# Designing a minibinder for polyketide cyclase from a Phycisphaerae bacterium

Target sequence: MPSFEITRIVDASVQRVFDVFTDIDNLGNYCKDIVKIEHLTAGPIAAGTKFKETRQVFGRESTETLTVEEFDPPDHWAISGEFGGMVFMTRFDLQPEGDGTRLIVRTTVKPTNPLAWIMSLFSPLFMGSMKKAMKRETDIFASVADGTWTDPDVEESDESESAD

Starting binder sequence: SIVEELIDIAKEIRDAYENNPDDVSELLRLFRKFEDAIKNGMKSTKDPKEKKEYKDMLPMNRFMRDMVLDELEDDDDDDDDDDVDDDD

A model of the two together, with the target as the first chain:
């Protein structure tokens, strides 16, 4: 079963990192690819929470339904989504590391369709591309957590910038 | 069979990526070949469940093609990738 893992040291507390990564309504303020979040379940985020996430992908909008499979603040959470006859499961684990946090992001992919397993034959390309995208997004939210994030929309007009 | 064809193309994609990942035009050609085989599978079956199984593969194949194109634009965008298969 194909998988990849990213490890990132973040110069922020475990609680801070968890709060940034799980603040789903505000993720689009930092990662501009995230266009919209639509809640499908009521109440605070927990295991069983479902939401639709719309992303700008290669000049097109793409909407995926995501399910929170695990939610154990501040130590870990996991989400899943179905796409192309496959289920993607991503687990985020947070461990104290000195004054900061070791963030471990692991994605696994399982076919749900008898033919979809064929695409696992080129899994290095598929998983490599997903890992690159996940690392880019992880770097964005890590920079929010450690206070180094800058708004790319504002950077183009620094002299005239006012509070967002 | 179309399933055997899909398996063979998937192996070609794997081998192309492992041996020469910078040959984006070859990868795009192979993803188009894979898409065509999926569509042929959809046309060749009268079973609605099997037709759906083929159809469900199309979004992932297109996503992979678009992702490969995006990686090329990041790494080497002064080259001829804009001409590859008119995928943009």
């Amino acid at each position: 079963m194909p998988s990849f893992e990213i490890t990132r040291i973040v110069d922020a507390s475990v609680q801070r990192v968890f709060d940034v990564f799980t603040d789903i309504d505000n993720l689009g303020n930092y990662c501009k690819d995230i266009v919209k979040i639509e809640h499908l379940t009521a109440g605070p985020i927990a295991a069983g929470t479902k939401f639709k996430e719309t992303r700008q992908v290669f000049g097109r909008e793409s909407t995926e339904t995501l399910t929170v499979e695990e939610f154990d603040p501040p130590d870990h959470w996991a989400i899943s989504g179905e796409f192309g006859g496959m289920v993607f499961m991503t687990r985020f684990d947070l461990q104290p590391e000195g004054d900061g946090t070791r963030l471990i992001v692991r994605t696994t992919v399982k076919p749900t369709n008898p033919l979809a397993w064929i695409m696992s034959l080129f899994s290095p390309l598929f998983m490599g591309s997903m890992k690159k995208a996940m690392k880019r997004e992880t770097d964005i939210f890590a920079s929010v957590a450690d206070g180094t994030w800058t708004d790319p929309d504002v950077e183009e007009s620094d002299e005239s910038e006012s509070a967002d | 069979s179309i399933v055997e064809e899909l398996i063979d193309i998937a192996k070609e994609i794997r081998d192309a990526y492992e041996n020469n990942p910078d040959d984006v035009s070859e990868l795009l050609r192979l993803f188009r070949k894979f898409e065509d085989a999926i569509k042929n599978g959809m046309k060749s079956t009268k079973d609605p469940k099997e037709k759906k199984e083929y159809k469900d593969m199309l979004p992932m194949n297109r996503f992979m093609r678009d992702m490969v194109l995006d990686e090329l634009e990041d790494d080497d965008d002064d080259d001829d990738d804009d001409d590859v298969d008119d995928d943009d």

All structures and binding effects here are computed predictions that experiments would have to confirm.

## Variant 1

Problem: How does L6F/E71D, in the binder's first and third helices, compare with the starting design?

Solution: It is predicted to impair binding greatly. F6 reaches target L115 as well as I118, while the shorter D71 trades a hydrogen bond with target S129 for a salt bridge to K132. Binder I7, R14 and F34 each lose a contact, suggesting that the new interactions come at the expense of existing packing. The starting design remains the incumbent, the best so far.

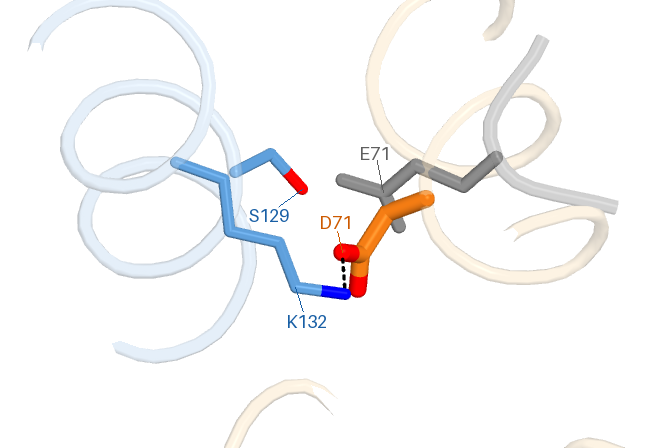
E71D is shown with target S129 and K132, with the old side chain gray, the new one orange and target residues blue. Throughout, dashed lines are the polar contacts of just the one model drawn; the text counts only contacts that most of the models share.

## Variant 2

Problem: What happens when M60V/M67L replaces a pair of methionines in the third helix?

Solution: The variant is less likely to bind, by the model, and is dropped. L67 keeps target F58 and S129. V60 holds M119 but exchanges the target's F83 and F88 rings for G84 and M86. Valine may be too short for this hydrophobic patch.

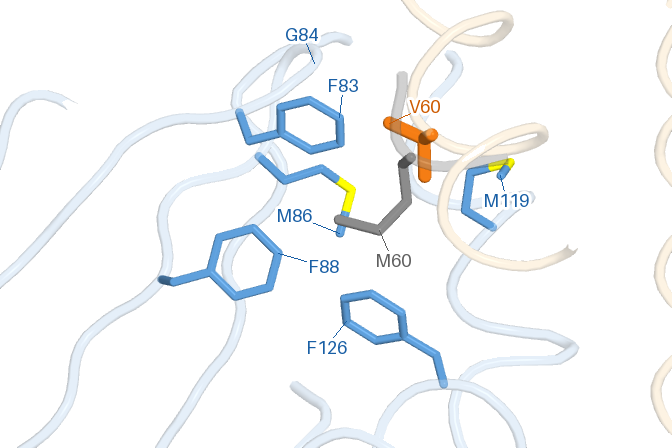
M60V is shown with target F83, G84, M86, F88, M119 and F126.

## Variant 3

Problem: How does the binder fare with F31W/Y54V, in its second and third helices?

Solution: It is far inferior by the score, so the incumbent stays. W31 keeps target F122 but loses L125, as does binder M64. V54 still meets target L115, though with a smaller side chain. Either a poorly fitting tryptophan or the missing tyrosine ring could be responsible.

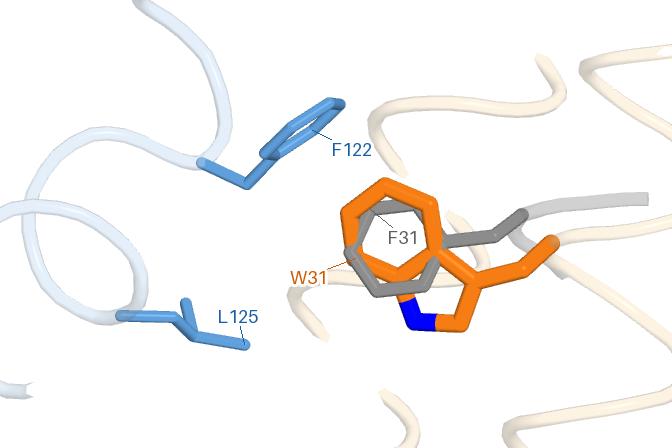
F31W is shown with target F122 and L125.

## Variant 4

Problem: What follows from adding aromatic rings to the first and third helices with I7W/M64Y?

Solution: The score is essentially unchanged, and neither substitution is kept. W7 retains target I118 and swaps W117 for L121. Y64 leaves target L125 but spreads across M119, F122, S123, F126 and M130. Broader contact evidently does not guarantee better predicted binding.

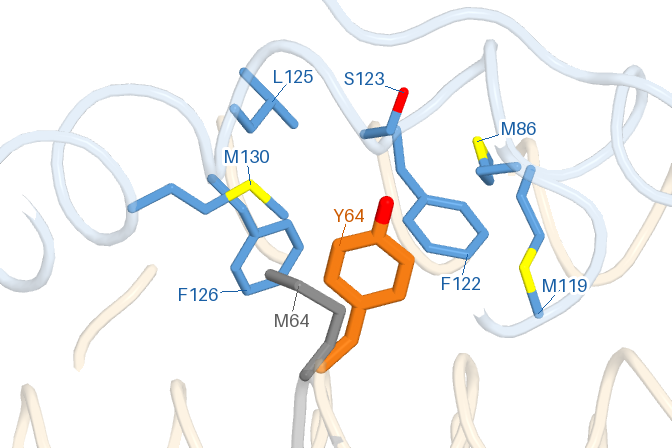
M64Y is shown with target M86, M119, F122, S123, L125, F126 and M130.

## Variant 5

Problem: What does positive charge in the third helix do in P59K/D66R?

Solution: The pair is predicted to improve binding and becomes the incumbent. K59 keeps target F83 and adds a salt bridge to target E64, while binder D56 gains G84 and G85. Removing proline may also steady the helix. R66 still lies against target F58 but replaces a salt bridge to R60 with a nearby like charge. That looks unfavorable, so K59 is the more plausible source of the gain, although it is not tested alone.

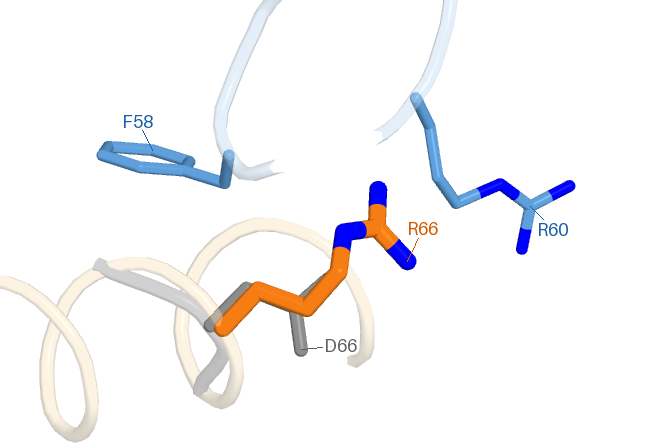
D66R is shown with target F58 and R60.

## Variant 6

Problem: How does A10Y/D56T, in the first and third helices, affect the new incumbent?

Solution: Binding is predicted to diminish sharply, and the variant is discarded. The model cannot place this binder reliably, so its contacts are unknown. Previously, A10 sat against target L121 and F122, and D56 against the G84 and G85 loop. Tyrosine may simply be too large for the space alanine occupies.

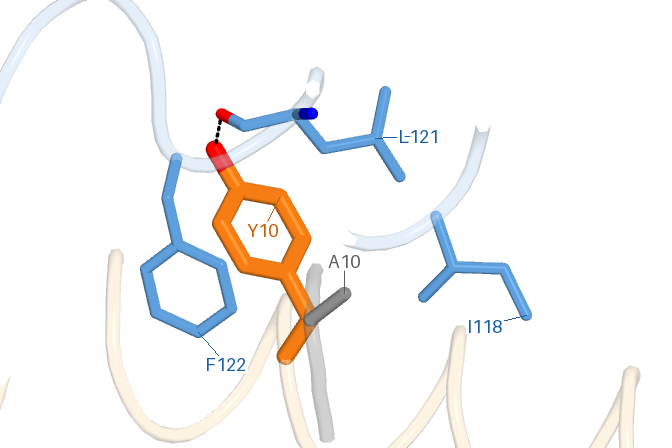
A10Y is shown with target I118, L121 and F122.

## Variant 7

Problem: What comes of F34R/E53M, which adds a charge to the second helix and removes one from the third?

Solution: By the model, it is much less likely to bind, and the incumbent stands. M53 keeps target N113 and L115. R34 retains target M119 but loses F122, and binder A10, I13 and R14 also shed contacts. A charged side chain among these hydrophobic residues probably disturbs the packing of neighboring helices.

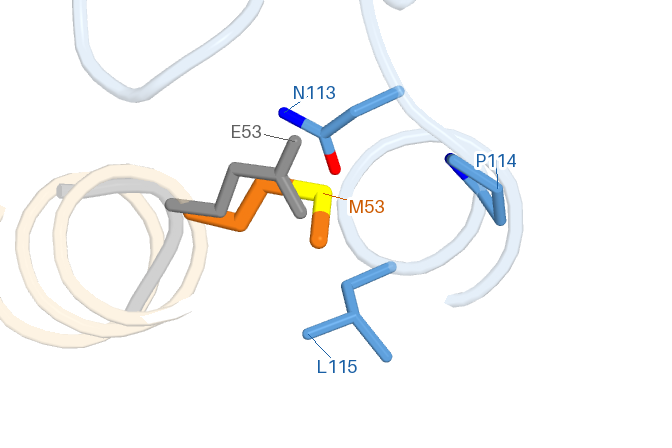
E53M is shown with target N113, P114 and L115.

## Variant 8

Problem: How do isoleucines in the first and third helices perform in L6I/E53I?

Solution: The variant is markedly inferior by the score and is set aside. I6 still touches target I118, and I53 still touches N113 and L115, while binder F31 loses F122. These modest changes do not explain so large a drop. Isoleucine's branching near the backbone may suit these helices less well.

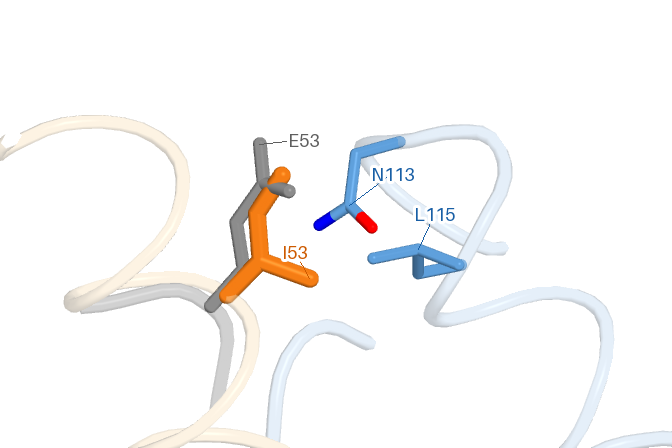
E53I is shown with target N113 and L115.

## Variant 9

Problem: What is the effect of D70E/D81S, in the third helix and the acidic tail?

Solution: Predicted binding stays about level, leaving the incumbent in place. E70 rests on target F58 just as aspartate does, with the same charge. Binder position 81 has no lasting contact with the target in either form.

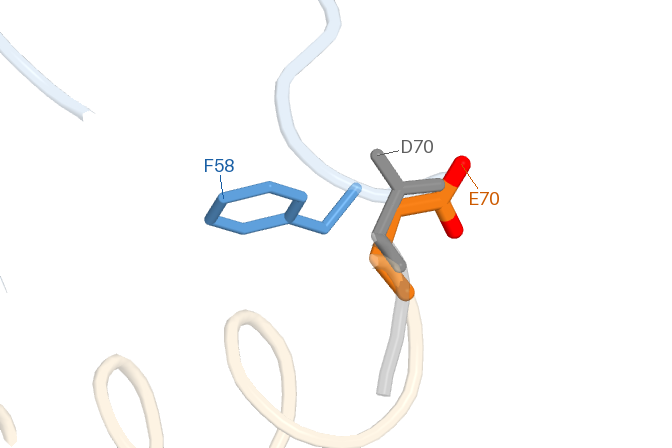
D70E is shown with target F58.

## Variant 10

Problem: How do the adjacent third-helix substitutions F63M/M64V fare?

Solution: They are predicted to boost binding, and both enter the incumbent. M63 preserves the contacts with target V57, F58 and F83. V64 gives up target F122 and L125 but keeps F126, which binder M60 now also reaches. A flexible methionine beside a compact valine may let the helix settle better among the target's rings, though their contributions cannot be separated.

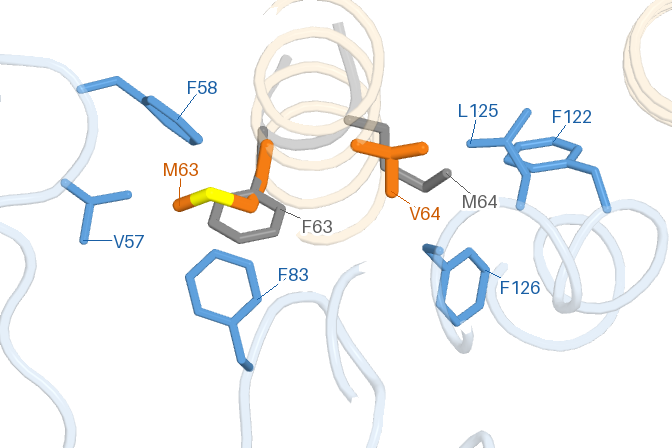
F63M/M64V is shown with target V57, F58, F83, F122, L125 and F126.

## Variant 11

Problem: What does A10G/V64K, in the first and third helices, do to this incumbent?

Solution: It is predicted to impair binding severely and is not retained. G10 loses target I118 and only grazes L121 and F122. K64 hydrogen-bonds to the backbone of target M119 and lies against M119, F122 and F126. The cost of placing a charge there may outweigh that bond, and glycine may both leave a gap and loosen its helix.

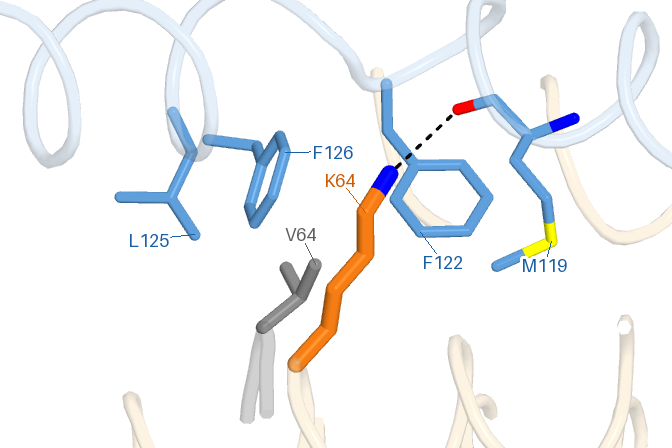
V64K is shown with target M119, F122, L125 and F126.

## Variant 12

Problem: How does Y17T/M60I, with branched residues in the first and third helices, compare?

Solution: The score ranks it far inferior, so the incumbent holds. T17 keeps target L125 but loses P124. I60 keeps target F83, G84 and M119 but no longer reaches F126. The result echoes M60V, suggesting that position 60 needs reach as well as hydrophobicity.

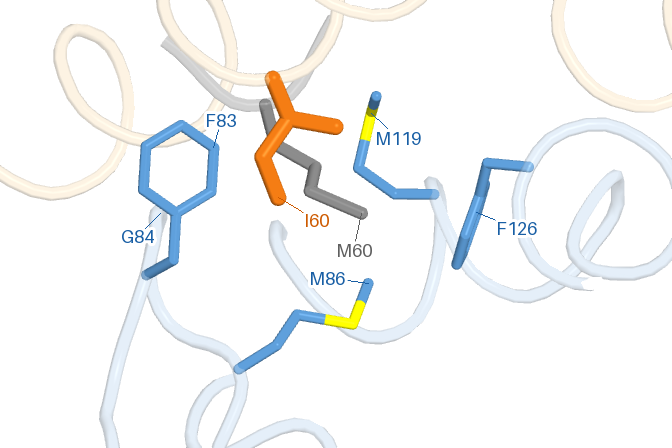
M60I is shown with target F83, G84, M86, M119 and F126.

## Variant 13

Problem: What happens with histidines in the second and third helices, F31H/D56H?

Solution: The model finds this variant less likely to bind, and it is dropped. H56 stays against target G84 and G85. H31 keeps target F122 but loses L125, and binder M60, R66 and V68 lose contacts too. As with tryptophan, the replacement ring may match this hydrophobic surface less well than phenylalanine.

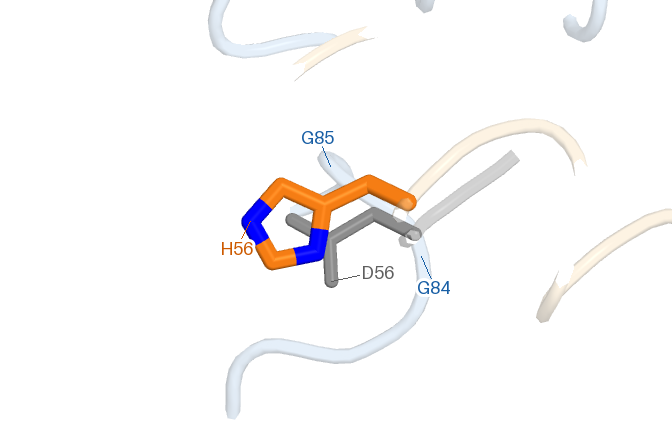
D56H is shown with target G84 and G85.

## Variant 14

Problem: How does the binder respond to shorter side chains in its first and third helices, L6A/R66Q?

Solution: Binding is predicted to diminish greatly, and the incumbent is unchanged. A6 scarcely reaches target I118. Q66 removes the like charge near target R60 but keeps only a faint contact with F58. Lost packing at either site could outweigh any electrostatic relief.

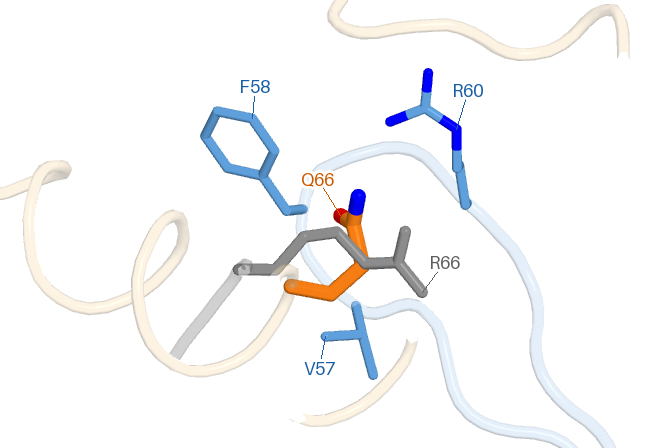
R66Q is shown with target V57, F58 and R60.

## Variant 15

Problem: What results from K11E/D56S, which alters charges in the first and third helices?

Solution: It is about equal by the score and is not adopted. Binder position 11 only brushes target L121 with either charge. S56 keeps target G84 and loses G85, a contact that appears dispensable.

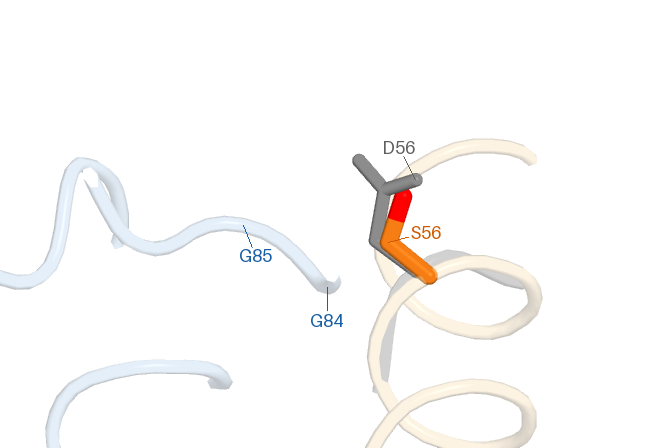
D56S is shown with target G84 and G85.

## Variant 16

Problem: What if the same serine comes with a third-helix valine, as D56S/M60V?

Solution: This combination is predicted to impair binding, so the incumbent remains. S56 again loses target G85, while V60 keeps F83, G84 and M119 but loses F126. Since D56S is tolerated in variant 15, the shortened side chain at position 60 is the likelier cause.

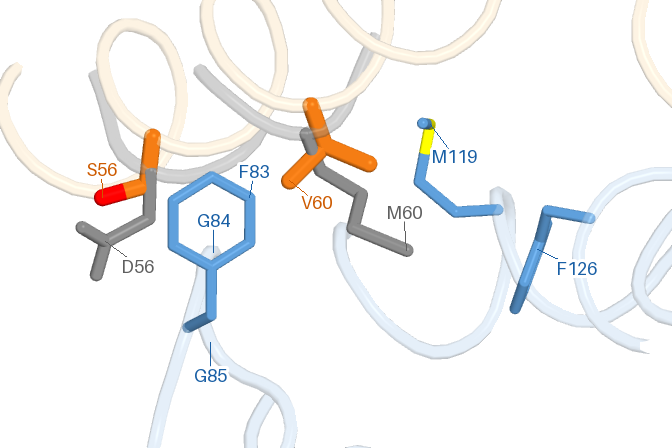
D56S/M60V is shown with target F83, G84, G85, M119 and F126.

## Variant 17

Problem: How do the first-helix substitutions K11Q/Y17A perform?

Solution: Predicted binding hardly moves, and neither is carried forward. Q11, like lysine, only skims target L121. A17 loses target P124 but keeps L125. The tyrosine ring thus seems unnecessary, which points toward M60I in variant 12, although threonine could carry its own cost.

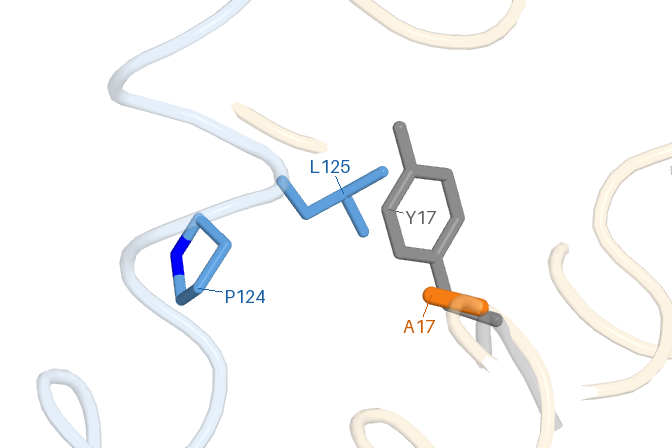
Y17A is shown with target P124 and L125.

## Variant 18

Problem: What is the effect of M60F/N61S in the third helix?

Solution: The variant is superior by the score and becomes the incumbent. F60 keeps target F83, G84, M119 and F126 and adds M86 and F88. S61, like asparagine, makes only marginal contact, and binder E71 regains its hydrogen bond to target S129. The ring probably fills the hydrophobic patch more completely, though N61S may also contribute.

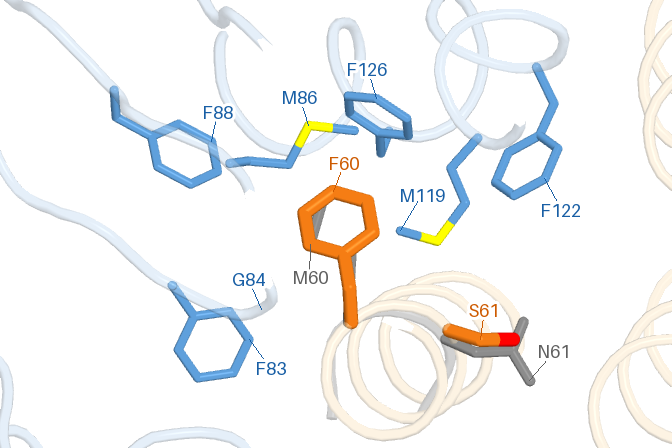
M60F/N61S is shown with target F83, G84, M86, F88, M119, F122 and F126.

## What the target wants from a binder

The best design carries P59K/M60F/N61S/F63M/M64V/D66R. It is far superior to the start by the score, and its interface is confidently predicted.

Final binder sequence: SIVEELIDIAKEIRDAYENNPDDVSELLRLFRKFEDAIKNGMKSTKDPKEKKEYKDMLKFSRMVRRMVLDELEDDDDDDDDDDVDDDD

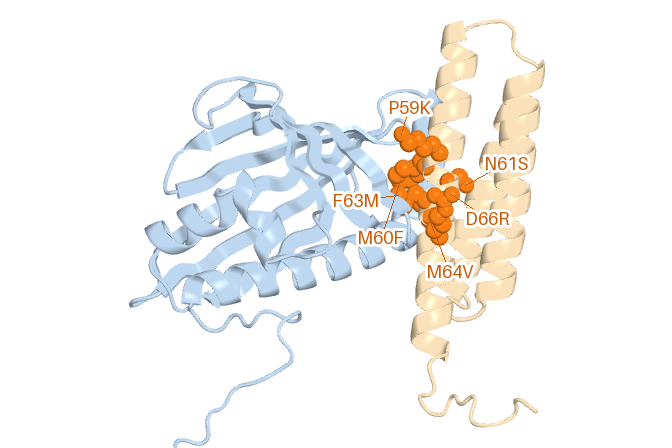
The final complex shows the target in pale blue, the binder in pale orange and side chains that differ from the start as orange spheres.

The predictions favor a largely hydrophobic interface, with the caveat that every substitution is tested in a pair. Binder position 60 does best with a large nonpolar side chain, phenylalanine, spanning target F83, M86, F88, M119 and F126. Nearby, flexible M63 meets target V57, F58 and F83, while compact V64 meets F126.

Along the target's helical surface, the model favors keeping binder L6 against I118, small A10 against L121 and F122, F31 against F122 and L125, and F34 against I118, M119 and F122. At the edges, it favors the long binder side chains K59 and R66, which lie on target F83 and F58, while binder E71 pairs with S129 and K132. Binder positions 11, 17, 56, 70 and 81 tolerate at least some change.

The predictions argue against valine or isoleucine at binder position 60, charges at 34 or 64, glycine or a bulky ring at 10, and replacement of L6 or F31. Additional contacts alone do not ensure better predicted binding.